# Nanobody mutations at the surface of a DUF6314 protein

The starting design is a 114-residue nanobody modelled against a mostly β-stranded face of a DUF6314 domain-containing protein from Pseudonocardiaceae. All structures and binding outcomes here are computed predictions, not measurements.

Target sequence: MQYWPVPDLAAYFGGAWRLDREIRTADGDPAGEVTGTATFTEAGGVLVYHEEGELRLGGYTGPVTRTLHYRPAGPGRAAVHFDHGGFFHDLDLRTGHWTADHPCRADFYRGEYCVTGAARWRQEWAVRGPAKDHVIVSRFTR

Starting design: QVQLQESGGGLVQAGGSLRLSCAASGSISSNDLLGWYRQAPGKQREFVAISSEEVPKFAGSVKGRFTISRDNAKNTVYLQMNSLEPEDTAVYYCNVYTFLGLYWGQGTQVTVSA

Folding the sequences together gives this model.
């Protein structure tokens, strides 16, 4: 796999992206999907990530949104926070690939960022814990 | 780290009513989609009702007969099922979609006899 280095997060991510998200069970079976748009907007020295999409799950269809704050921490690096301010994970995309961890009580979330072209990247989040195992893959293109 | 616990299932005659409860523990926000799905024997799990901040949504087969409400102080969602039919027989699952994941309860059996 050839990764696309991202030494400047704002230059790479800024603007709008098409979002295609897949939710799978631990067995790998499809469980749901989200399609929509994600944007990165600079505001006060922070990259504000916002997505608006449509969730399809077991016959349900309806809107979902998500906001994250990418706080710059040097070339290709950021601290990613939830909208309410809590720390989510660190990020370093100087090589175009990153693995992040977010422990949350008994659950353990492992994320992976893969930048694969000038206008193509994805992230995958896997959760492991006493009650839940699932994988969410989000693909971004433009 | 979300745990969901359903209660209120049981056996009821056609035309009757039941009220299901789902208590959520852990980190759930008012923006998370909390609701109900069901699975009859030999069928795929299907959407029943979703509580959202705007207008609740229902599957066509239950519209007008079921209502959903949410008690944010107790982190609990309720499914009021009226005018029950034998076709409503299924295991009912509570579900939440959050930023970090998709979570299911263990399910509660609802059986509607003719």
């Amino acid at each position: 796999m050839q990764y696309w280095p991202v030494p400047d997060l704002a230059a790479y991510f800024g603007g709008a992206w098409r979002l295609d998200r897949e939710i799978r069970t631990a067995d790998g079976d499809p469980a749901g999907e989200v399609t929509g748009t994600a944007t990165f907007t600079e505001a006060g020295g922070v990259l504000v990530y916002h997505e608006e999409g449509e969730l399809r799950l077991g016959g349900y269809t309806g809107p979902v949104t998500r906001t994250l704050h990418y706080r710059p921490a040097g070339p290709g690096r950021a601290a990613v926070h939830f909208d309410h301010g809590g720390f989510f994970h660190d990020l370093d995309l100087r090589t175009g690939h990153w693995t992040a961890d977010h422990p949350c009580r008994a659950d353990f979330y492992r994320g992976e960022y893969c930048v694969t072209g000038a206008a193509r990247w994805r992230q995958e989040w896997a959760v492991r814990g006493p009650a839940k195992d699932h994988v969410i893959v989000s693909r971004f293109t433009r | 780290q979300v745990q969901l616990q359903e209660s209120g299932g049981g056996l009821v005659q056609a035309g009757g009513s039941l009220r299901l409860s789902c208590a959520a523990s852990g980190s759930i926000s008012s923006n998370d989609l909390l609701g109900w799905y069901r699975q009859a024997p030999g069928k795929q799990r299907e959407f029943v009702a979703i509580s959202s901040e705007e207008v609740p949504k229902f599957a066509g087969s239950v519209k007008g007969r079921f209502t959903i409400s949410r008690d944010n102080a107790k982190n609990t969602v309720y499914l009021q099922m009226n005018s029950l039919e034998p076709e409503d027989t299924a295991v009912y699952y509570c579900n939440v979609y959050t930023f970090l994941g998709l979570y299911w309860g263990q399910g509660t059996q609802v059986t509607v006899s003719a």

Residues are numbered sequentially along each chain, without an antibody scheme. Binder L33, Y37, F47, I50 and K57 gather around the target's L57–T61 turn. In CDR3, Y97 and L102 cover aliphatic side chains around target I23, while F99 and L100 reach an aromatic patch around target F88. Each mutant is made from, and compared with, the best design so far, called the incumbent.

## 1. F99P

With F99P in CDR3, predicted affinity falls sharply. The phenylalanine lies against target R66, L68, F82 and F88, and its backbone hydrogen-bonds to R66. The mutant cannot be placed reliably. Proline removes the aromatic ring and restricts the backbone, either of which could unsettle this loop.

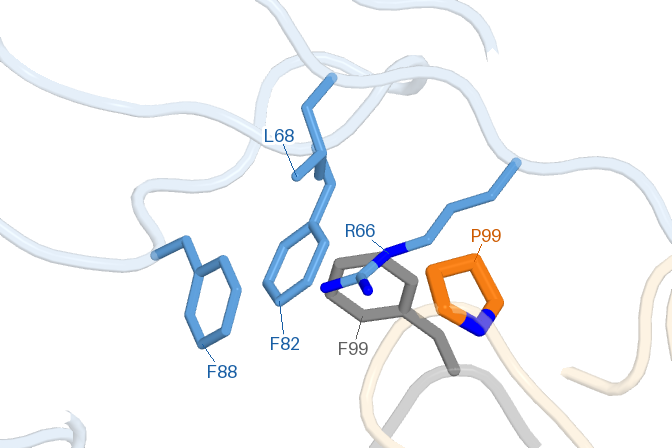
F99P beside target R66, L68, F82 and F88, with the old side chain gray, the new one orange and target residues blue. The close-ups each come from a single predicted structure, whose polar contacts are dashed; the description keeps to bonds found in a majority of the models.

## 2. I50L and Y97H

Pairing I50L with Y97H causes a large fall in predicted affinity. In the incumbent, I50 rests on target Y60, and Y97 on target I23, L55 and V64. A smaller, more polar histidine may suit that aliphatic patch poorly, but no dependable pose emerges and the two effects are not separated.

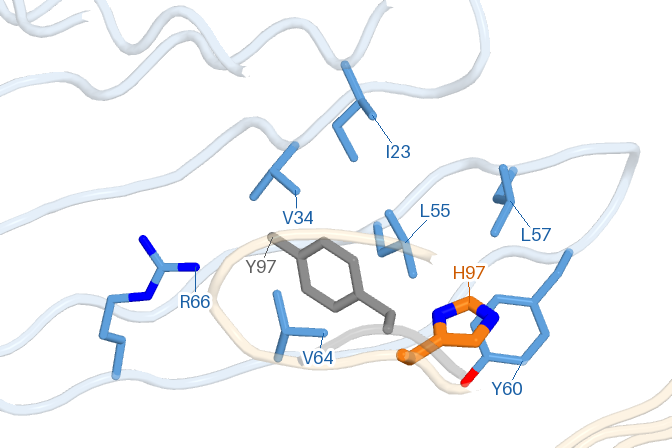
Y97H, laid onto the earlier design's pose, near target I23, L55 and V64.

## 3. L100V

L100V leaves predicted affinity essentially unchanged. Valine keeps leucine's contacts with target F88 and Y109 and its backbone hydrogen bond to H134, and adds target W125. Binder Y97 trades target L55 for R66. The aromatic patch appears to accept either aliphatic side chain.

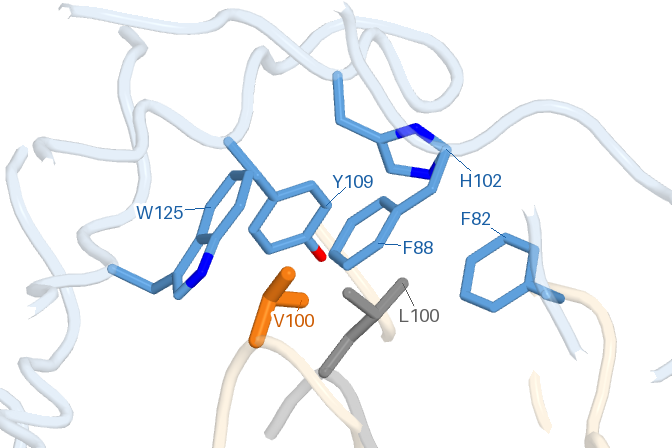
L100V among target F88, Y109 and W125.

## 4. L100K

Predicted affinity falls with L100K. Lysine gives up target F88, Y109 and H134 and hydrogen-bonds to target H102 instead. A new salt bridge from framework R45 to target D29 does not make up the difference, suggesting that a charge is a poor substitute for hydrophobic packing here.

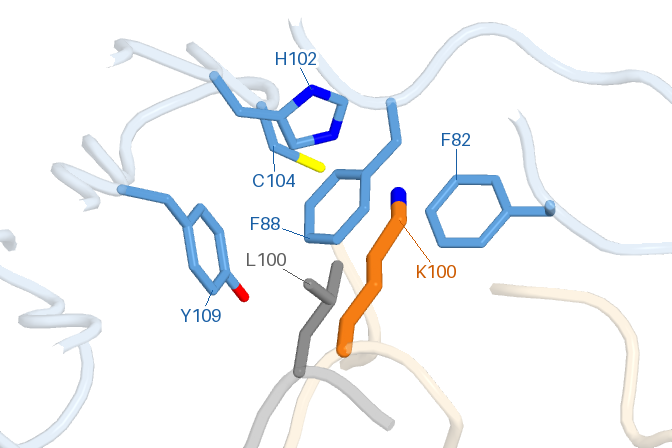
L100K with target F88, H102 and Y109.

## 5. F99P and L100V

When F99P and L100V are combined, predicted affinity falls. P99 touches target E51 and R66 but lacks phenylalanine's backbone hydrogen bond and its contacts with L68, F82 and F88. V100 meets target F88 and W125. Since L100V alone is neutral, proline is the likelier cause.

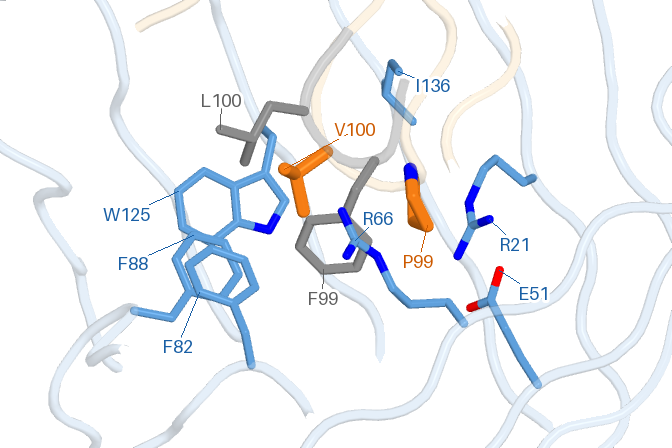
F99P and L100V near target E51, R66, F88 and W125.

## 6. N31D and L100F

Predicted affinity rises with N31D and L100F, and this mutant becomes the incumbent. F100 retains leucine's contacts and extends to target F82 and H102. In CDR1, D31 grazes target T65, R66 and T67, where asparagine had no lasting contact. Fuller aromatic packing and a negative charge near R66 are both plausible contributors.

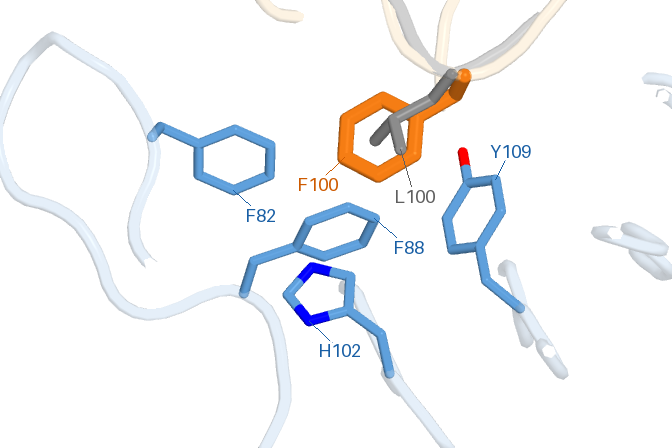
L100F among target F82, F88, H102 and Y109.

## 7. V55I and F99P

On adding V55I and F99P, predicted affinity rises, and both are carried forward. Binder position 55 in CDR2 stays clear of the target. P99 lies against target R21 and R66, giving up L68, F82 and the backbone bond to R66. Binder F100 leaves target Y109 for R66 and L68, and binder D32 forms a salt bridge with R66.

Proline is unfavorable beside L100 or V100, so F100 may accommodate it by covering part of the vacated surface. The roles of binder D31 and I55 in this reversal remain unresolved.

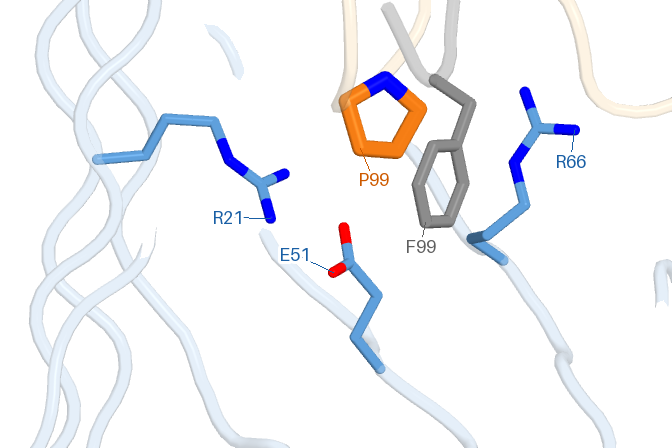
F99P near target R21, E51 and R66, with the old binder laid onto the new pose.

## 8. Y97N and G101A

The CDR3 pair Y97N and G101A makes predicted affinity fall. Y97 hydrogen-bonds to target R21 and covers I23, V34, L55 and V64, whereas asparagine holds no steady contact. The binder sits differently, with position 101 brushing target V64–R66 instead of I136. Losing the ring is a likely cause, although alanine may also constrain the loop.

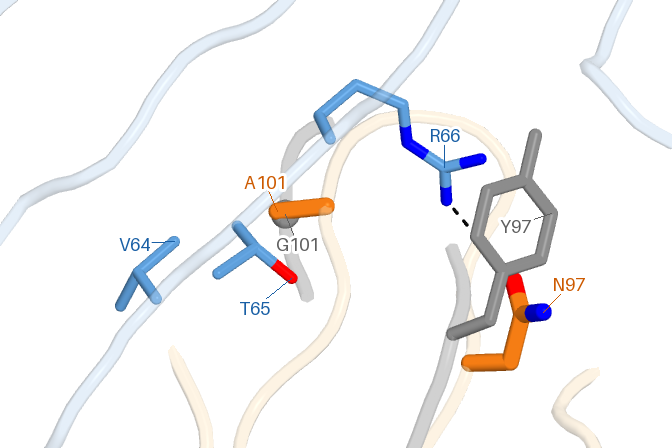
Y97N and G101A near target V64, T65 and R66, with the old binder laid onto the new pose.

## 9. L34V and F100T

Predicted affinity falls steeply with L34V and F100T. Binder position 34 has no persistent target contact in either form. Threonine keeps target F88 and W125 but loses R66 and L68, probably through its shorter reach. An indirect effect of L34V cannot be excluded.

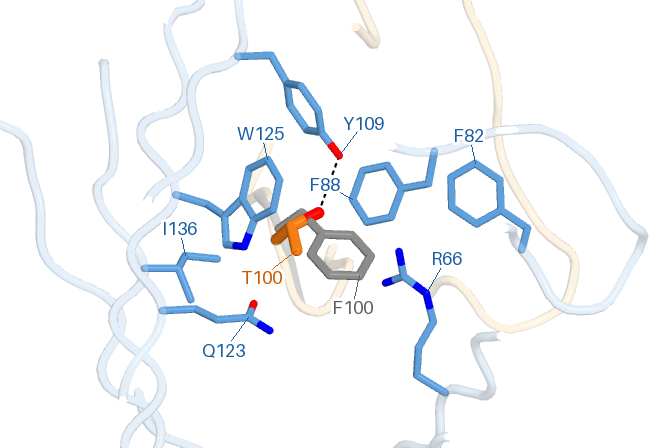
F100T with target R66, F88 and W125.

## 10. F100V

F100V alone produces a large fall in predicted affinity. Like threonine, valine retains target F88 and W125 while losing R66 and L68. Hydrophobic character alone therefore seems insufficient. Valine is tolerated beside F99, but beside P99 the loop appears to need a large side chain at position 100.

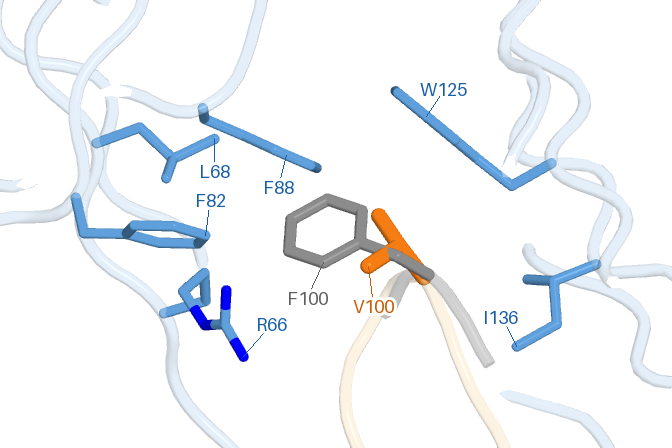
F100V with target R66, L68, F88 and W125.

## 11. D31K and Y97I

With D31K and Y97I, predicted affinity falls far below the incumbent's, and no reliable pose is found. Lysine reverses a charge near target R66. Isoleucine cannot reproduce tyrosine's hydrogen bond to target R21 or its flat cover over the I23 patch. Either change could be responsible.

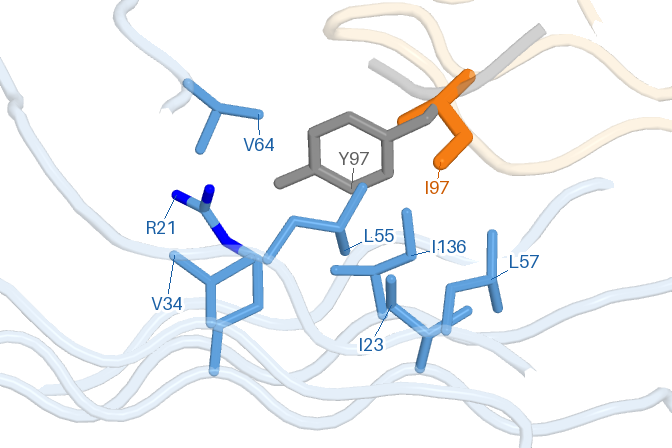
Y97I near target R21, I23, V34, L55 and V64.

## 12. T98N

The CDR3 mutation T98N brings a steep fall in predicted affinity. Threonine only skims target R66 and I136, yet the mutant has no convincing placement. The contacts do not explain this, though the β-branched threonine may help shape the loop.

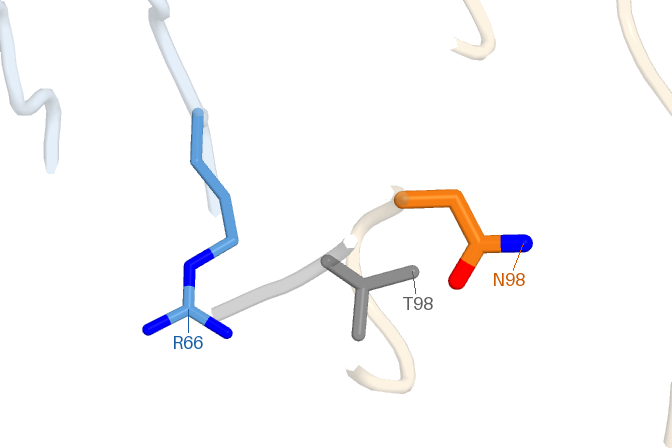
T98N beside target R66.

## 13. D32F and Y103A

Predicted affinity falls heavily for D32F with Y103A. The first removes the carboxylate that pairs with target R66, and the second removes a side chain that both rests on and hydrogen-bonds to target Y109. The mutant's position is uncertain, and the cost cannot be divided between them.

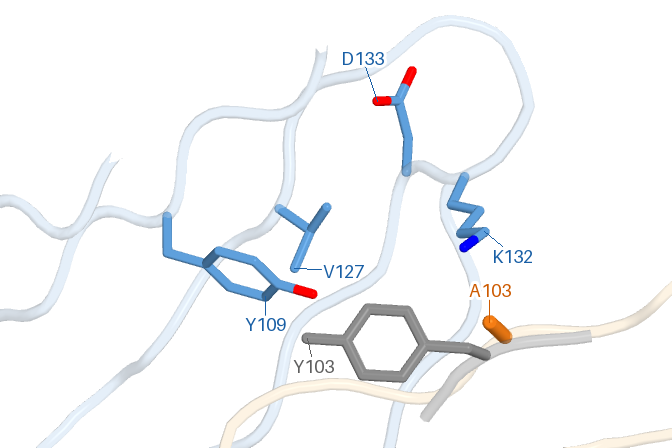
Y103A near target Y109, V127, K132 and D133.

## 14. G26R and L33I

Predicted affinity holds roughly level with G26R and L33I in CDR1, so neither is retained. Position 26 remains off the interface. Position 33 moves from target Y60 to V64, perhaps an even exchange of hydrophobic contacts, and binder K57 regains a hydrogen bond to the backbone of target T61.

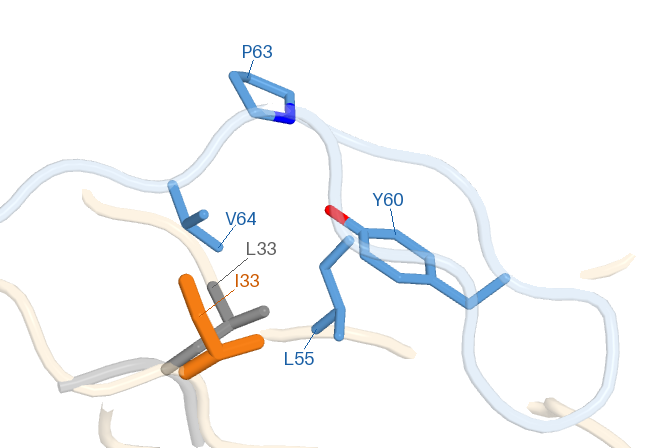
L33I among target L55, Y60, P63 and V64.

## 15. S29L

With S29L in CDR1, predicted affinity rises, giving a new incumbent. Serine merely brushes target R66, whereas leucine settles against target F82 and H84. Binder D31 also gains firmer contact with target T65 and R66. The benefit probably comes from burying aromatic surface, including the F82 ring once covered by CDR3.

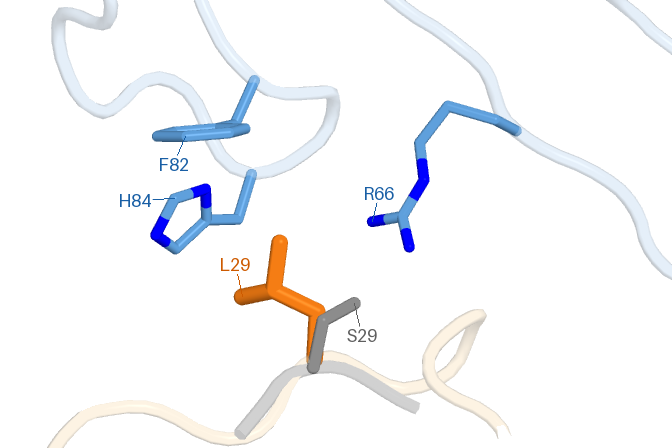
S29L with target R66, F82 and H84.

## The final design

The best design is mutant 15, which carries S29L, N31D, V55I, F99P and L100F. Its predicted affinity is far above the starting design's, and its interface is modelled with confidence.

Final sequence: QVQLQESGGGLVQAGGSLRLSCAASGSILSDDLLGWYRQAPGKQREFVAISSEEIPKFAGSVKGRFTISRDNAKNTVYLQMNSLEPEDTAVYYCNVYTPFGLYWGQGTQVTVSA

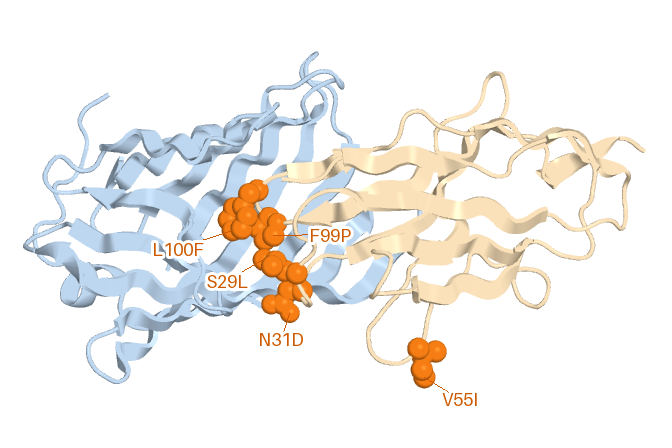
The final complex, with the target pale blue, the binder pale orange and side chains that differ from the start as orange spheres.

## What this target wants from a binder

The predictions favor aromatic cover on two hydrophobic patches. Binder Y97 spans target I23, V34, L55 and V64 while hydrogen-bonding to R21, and binder F100 meets target R66, L68, F88 and W125. Leucine at binder position 29 extends that cover to target F82 and H84. Around target R66, the favored design places acidic D31 and D32, although neither is tested alone.

Binder Y37 and F47 hydrogen-bond to the backbone of the target's turn, L33, I50 and K57 surround target Y60, and binder Y103 engages target Y109. These contacts appear in both the starting and final designs, but their individual worth is not established.

The predictions argue against lysine at binder position 100, asparagine at 98, and proline at 99 without phenylalanine beside it. Replacing Y97 also looks risky, though that evidence comes only from paired mutations. Positions 99 and 100 are best chosen together, since every mutant lacking an aromatic ring at both loses predicted affinity.